Scientist: The target is a bacterial cytoplasmic protein, or possibly one domain of it: MEKTVLFAFRGDPLCFVHVLLNALDLKRRGQEGLIVLEGESVKLVGPMSESGHFLNPLYKKAKEAGLIYGACKACATKLDALAPIEKEGIPLVGDMANHPSMGAFIEKGYKIITF

The starting minibinder is: SNMELLGEMRDELEKMYNAYEETGDPEILADMFKLMERMTEMEKSGLSPEEKERAKEIMEEFMDRIAN

Computed backbone of the complex, before any changes:
């Protein structure tokens, strides 16, 4: 089974919608498509968890399908995103100087795509 | 009224979706997302509960159609 991890760095909802679409498409194809929230994208968790946000329908589908692997611990701390991330139950990942390691995913056989 | 504006935005989304289905033009898809982002901003600026529910229904409809 093909394994892909999607690292989202940008905080633009118009970019992140493609992260969600691709993660869901990978799953529909019988592949693994995990999402890692990095950089400014950690700020999207609060807004997109609300039912009035246009990302919310896809966010809910991705979350219910277990596709949201985690959020950068350092970035969430620096950008004041810890509370919404904790409320949503998204793991904080910091295995490389408080940032998620792409190398750890590569060692496990994942393709890396960045947004 | 906001309810009339939401109806117009839904009509525009329908037209854009049909054009996207015919052409595959990624700029049309991007414009649909921009319009739905504007609907999100309308919710923040003081929609009634009925208007909020209508906006949510429209966004769910089109995001489901786009994703499937």
């Amino acid at each position: 089974m093909e394994k892909t991890v999607l690292f989202a760095f940008r905080g633009d909802p118009l970019c992140f919608v493609h992260v969600l679409l691709n993660a869901l498409d990978l799953k529909r194809r019988g592949q693994e498509g995990l999402i890692v929230l990095e950089g400014e994208s950690v700020k999207l968790v609060g807004p997109m968890s609300e039912s009035g946000h246009f990302l919310n329908p896809l966010y809910k589908k991705a979350k219910e399908a277990g596709l949201i692997y985690g959020a950068c611990k350092a970035c969430a701390t620096k950008l004041d995103a810890l509370a919404p991330i904790e409320k949503e139950g998204i793991p904080l990942v910091g295995d490389m100087a408080n940032h998620p390691s792409m190398g750890a995913f590569i060692e496990k056989g994942y393709k890396i795509i960045t947004f | 009224s906001n309810m009339e504006l939401l109806g117009e935005m839904r009509d525009e989304l329908e037209k854009m979706y049909n054009a996207y289905e015919e052409t595959g033009d990624p700029e049309i898809l991007a414009d649909m997302f921009k319009l739905m982002e504007r609907m999100t901003e309308m919710e923040k600026s003081g929609l009634s509960p009925e208007e909020k529910e209508r906006a949510k229904e429209i966004m769910e409809e089109f995001m489901d159609r786009i994703a499937n």

All structures and binding effects here are computed predictions, not measurements.

What does E37Q+E60Q do? The binder's Glu37 rests against the target's Leu14 and Phe54, near its Asp12, while Glu60 touches the target's Pro57.

Colleague: It is predicted to improve binding, so both changes stay. The glutamines keep the same packing. Removing a negative charge beside the target's Asp12 probably relieves repulsion, though neither change is tested alone.

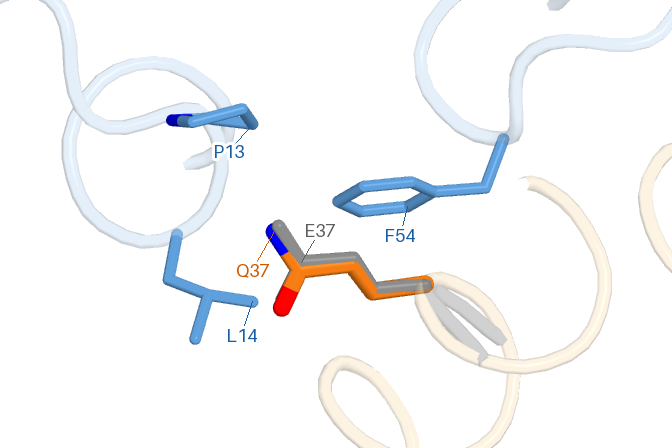
E37Q beside the target's Pro13, Leu14 and Phe54, with the old side chain gray, the new one orange and target residues blue. Only one of the repeated predictions is pictured each time, with dashes for its possible hydrogen bonds; the text counts only contacts that most of the models share.

Scientist: And K34P+M63E? The binder's Lys34 grazes the target's Leu14, and Met63 lies against its Pro57 and Leu58.

Colleague: This variant is a much poorer predicted binder, with no reliable bound arrangement. Proline could disrupt the second helix, and glutamate brings charge to a nonpolar patch. Either might be responsible.

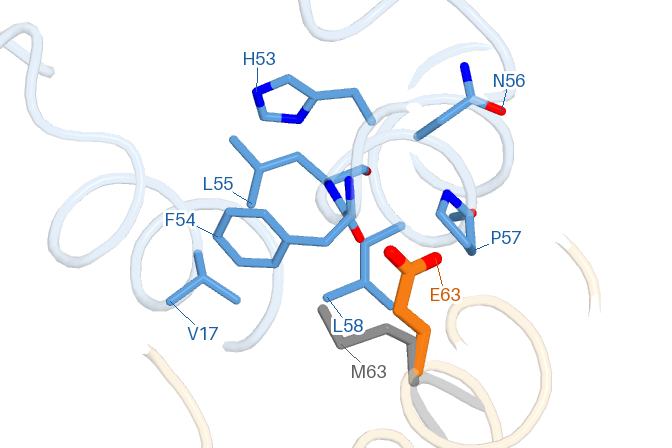
M63E, overlaid on the earlier design's pose, with target residues including Phe54, Pro57 and Leu58.

Scientist: What about E27K? The binder's Glu27 has no consistent contact with the target.

Colleague: Predicted binding is essentially unchanged, and Glu27 stays. Lysine makes no steady contact either, which probably explains why reversing the charge matters so little.

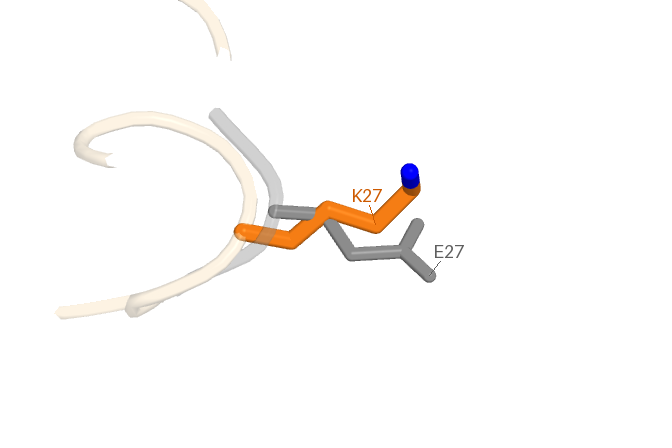
E27K, with no target residue near enough to draw.

Scientist: In E43V, the binder's Glu43 sits against Gly52 in a target loop. How does valine fare?

Colleague: It is predicted to improve binding and is carried forward. Val43 only brushes Gly52, but the binder's Met63 now also reaches the target's Phe54. A shorter, uncharged side chain may let the helices settle more snugly against the loop.

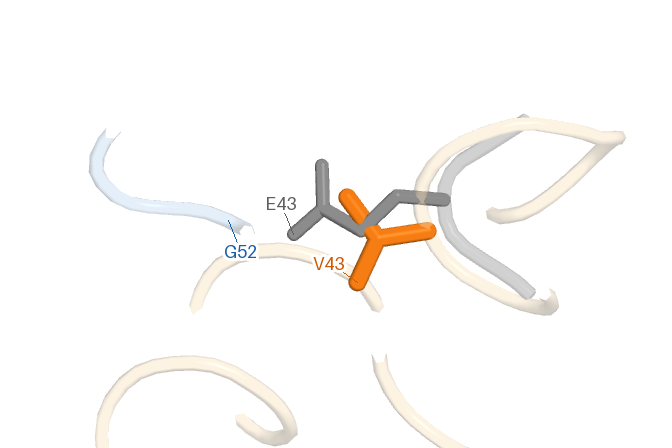
E43V beside the target's Gly52.

Scientist: Does S45A matter? The binder's Ser45 makes no lasting target contact.

Colleague: Predicted binding is about level with the best design so far, so serine remains. Alanine generally suits helices, but it gains no steady contact here.

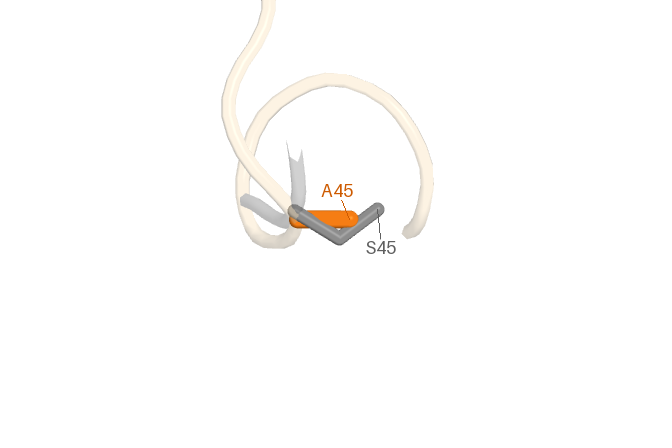
S45A, with no target residue within drawing range.

Scientist: How about P26R+Q37L? The binder's Pro26 has no regular partner on the target, while Gln37 touches the target's Leu14 and Phe54.

Colleague: That gives a better predicted binder, and both changes are kept. Leu37 retains those contacts and adds the target's Pro13, while Arg26 finds no steady partner. Leucine plausibly suits this nonpolar patch, although replacing proline could also affect the helix.

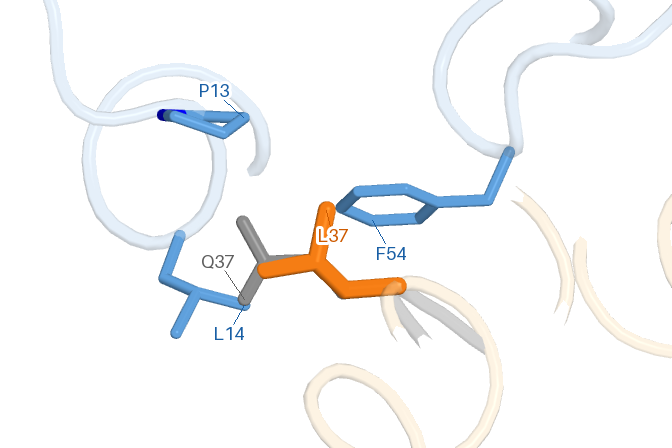
Q37L with the target's Pro13, Leu14 and Phe54.

Scientist: The binder's Met63 now nestles against the target's Phe54, Pro57 and Leu58. What happens with M63F?

Colleague: It is predicted to impair binding severely. Phe63 keeps those neighbors and reaches the target's Val17, but the binder's Met59 loses the target's Gly52, and its Asp64 loses a salt bridge to the target's Lys61. The rigid ring may push the third helix out of position.

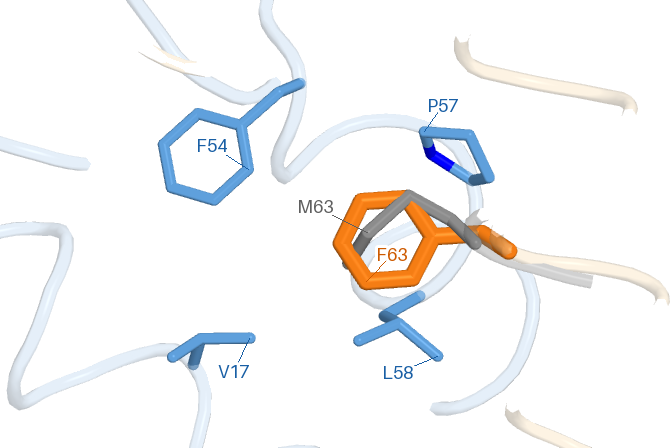
M63F among the target's Val17, Phe54, Pro57 and Leu58.

Scientist: And M63L, replacing the same methionine on that patch?

Colleague: It is a poorer predicted binder than the best design so far, though the drop is smaller than with phenylalanine. Leu63 touches the same target residues as methionine, yet the binder's Met59 again loses the target's Gly52. The site seems to prefer a flexible, unbranched chain.

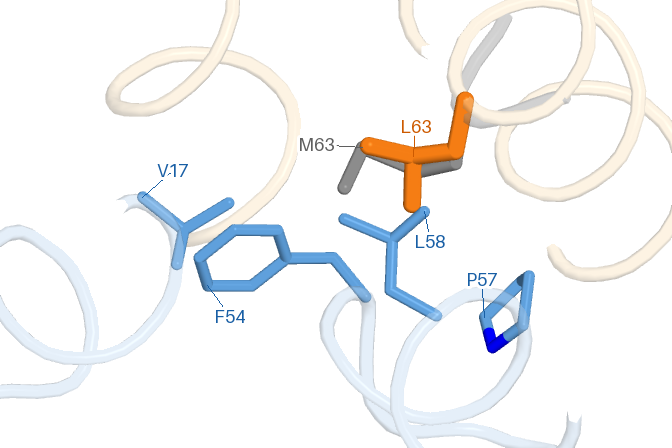
M63L among the target's Val17, Phe54, Pro57 and Leu58.

Scientist: What of K34I+M63Y? The binder's Lys34 now leans on the target's Leu14, and Met63 still meets its Phe54, Pro57 and Leu58.

Colleague: The pair is predicted to impair binding greatly, and no dependable pose emerges. Tyrosine may crowd the site as phenylalanine seems to, but isoleucine's share is unknown.

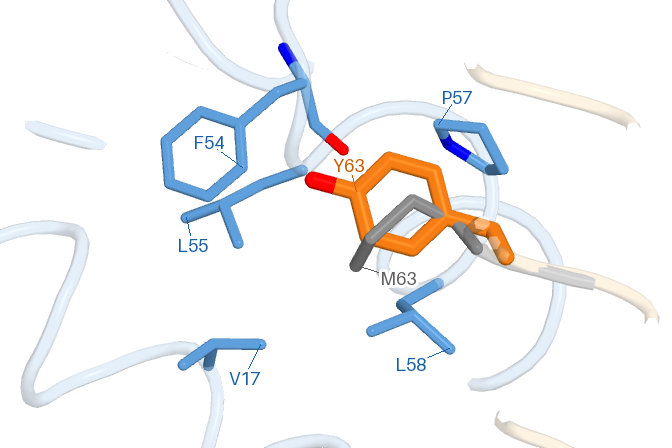
M63Y with the target's Val17, Phe54, Leu55, Pro57 and Leu58.

Scientist: Consider V43Q+Q60V. The binder's Val43 skims the target's Gly52, and Gln60 rests on its Pro57.

Colleague: This is a poorer predicted binder, so neither change stays. Gln43 lies against the target's Gly52 and hydrogen-bonds to its backbone, while Val60 still touches Pro57. Those contacts don't explain the decline. A long polar chain at 43 may be unfavorable, or valine may weaken the helix at 60.

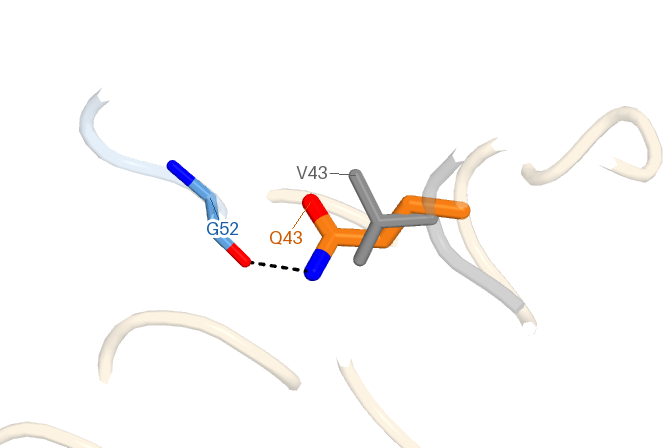
V43Q beside the target's Gly52.

Scientist: What does K56L+M63H do? The binder's Lys56 hydrogen-bonds to the target's Ser51 and touches both Ser51 and Gly52. Met63 has its usual nonpolar neighbors.

Colleague: Predicted binding is far poorer, and the binder has no trustworthy placement. Leucine cannot make lysine's hydrogen bond, and histidine puts a polar ring where flexible methionine fits. Their effects can't be separated.

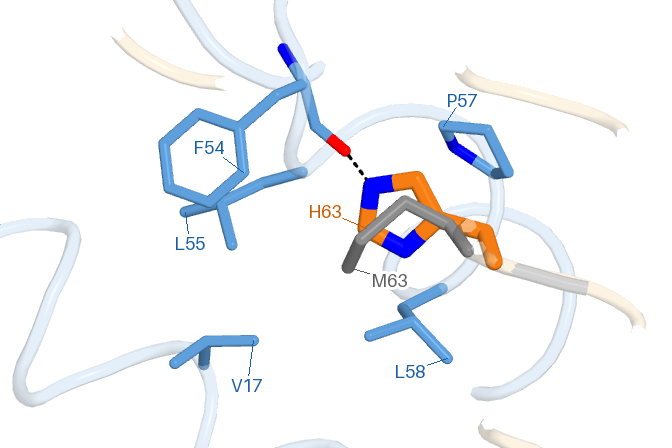
M63H with the target's Val17, Phe54, Leu55, Pro57 and Leu58.

Scientist: And K56M alone, replacing that lysine at the target's Ser51 and Gly52?

Colleague: Predicted binding hardly moves, and lysine is retained. Met56 still touches the target's Ser51, without the hydrogen bond or the Gly52 contact. Both therefore seem dispensable, which casts more suspicion on histidine in the previous variant.

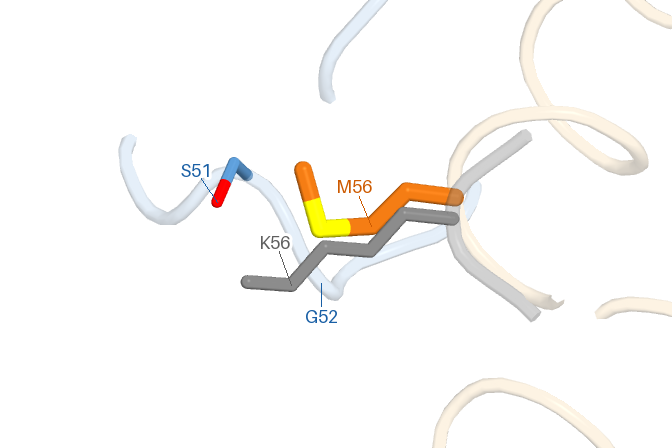
K56M beside the target's Ser51 and Gly52.

Scientist: How does F33I+M59L fare? The binder's Phe33 spans the target's Val17, Leu21 and Phe54, and Met59 contacts its Gly52 and Phe54.

Colleague: It is predicted to impair binding sharply. Ile33 loses the target's Leu21, and Leu59 loses Gly52. Both replacements are hydrophobic, so reach and shape are the likely problem, though either could dominate.

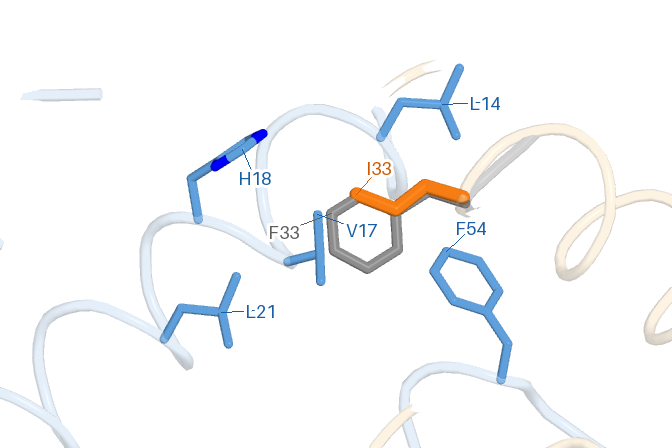
F33I with the target's Leu14, Val17, His18, Leu21 and Phe54.

Scientist: What about M59V+A67K? The binder's Met59 touches the target's Gly52 and Phe54, while the backbone of Ala67 hydrogen-bonds to the target's Arg28.

Colleague: The variant is a far poorer predicted binder. Val59 keeps only Phe54. Lys67 meets the target's Leu24, Leu58 and Lys61, but the bond to Arg28 disappears. The binder also loses its Lys56 hydrogen bond and Asp64 salt bridge. Valine may be too short, and lysine may be repelled by the target's nearby positive charges.

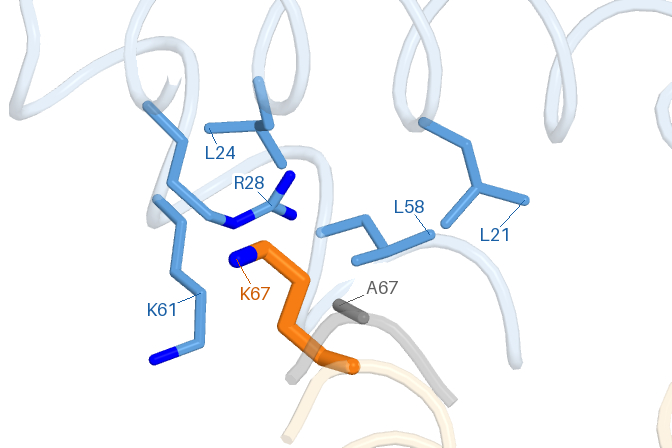
A67K with the target's Leu21, Leu24, Arg28, Leu58 and Lys61.

Scientist: And T40V? The binder's Thr40 sits against the target's His53 and hydrogen-bonds to the backbone of its Phe54.

Colleague: That change is predicted to impair binding heavily. Val40 touches both residues but cannot form the bond. Since valine is nearly the same shape as threonine, the missing hydroxyl is the likely cause.

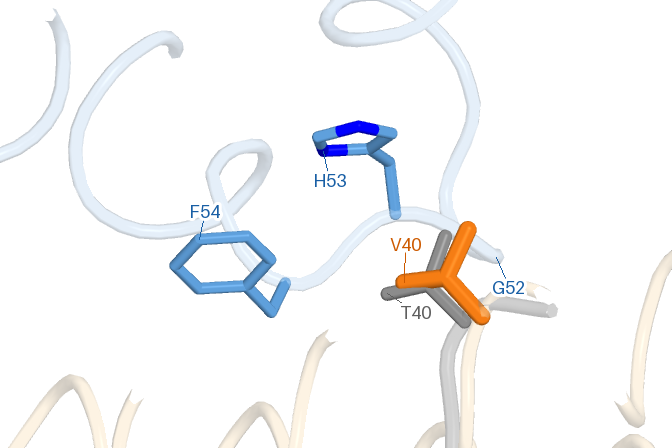
T40V beside the target's Gly52, His53 and Phe54.

Scientist: What happens with F33Y+M36S? The binder's Phe33 covers the target's Val17, Leu21 and Phe54, and Met36 also presses on Phe54.

Colleague: It is a much poorer predicted binder, with no convincing docked structure. Tyrosine adds a hydroxyl at a nonpolar surface, and serine removes hydrophobic bulk. Either could undermine the packing.

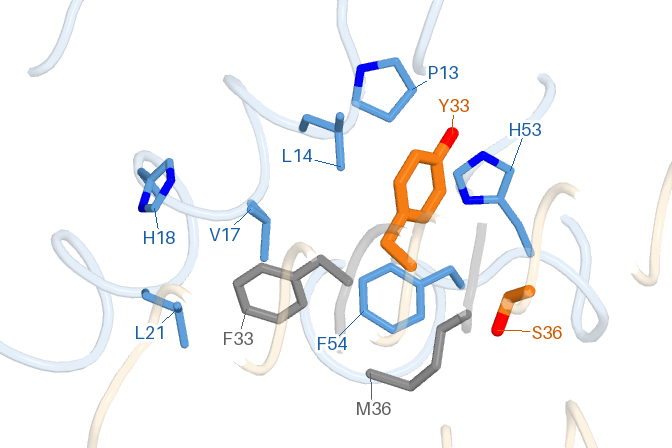
F33Y+M36S with target residues including Val17, Leu21 and Phe54.

Scientist: Which design comes out best overall?

Colleague: The one carrying P26R+E37L+E43V+E60Q. It is a far better predicted binder than the start, with a confidently modelled interface: SNMELLGEMRDELEKMYNAYEETGDREILADMFKLMLRMTEMVKSGLSPEEKERAKEIMQEFMDRIAN

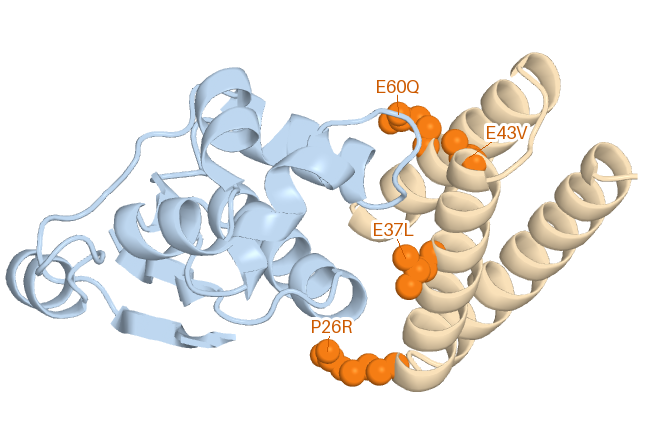
The final complex, with the target pale blue, the binder pale orange and side chains that differ from the start as orange spheres.

Scientist: So what does this target want from a binder?

Colleague: The predictions favor nonpolar packing around the target's Phe54, supplied by the binder's Phe33, Met36, Leu37, Met59 and Met63. They also favor threonine at 40, whose hydroxyl can bond to the backbone of that target loop. The evidence is clearest for Thr40 and Met63, since the other packing positions change only in pairs.

At the edges, the favored binder has compact valine at 43 and glutamine at 60. It keeps Asp64 paired with the target's Lys61, and the Ala67 backbone bonded to the target's Arg28. Position 56 accepts lysine or methionine, and the changes tried at 27 and 45 make little difference.

The predictions argue against rings or branching at 63, losing the hydroxyl at 40, and probably negative charge at 37 or shorter side chains at 33 and 59. An added contact is no guarantee of better predicted binding, especially when neighboring contacts are lost.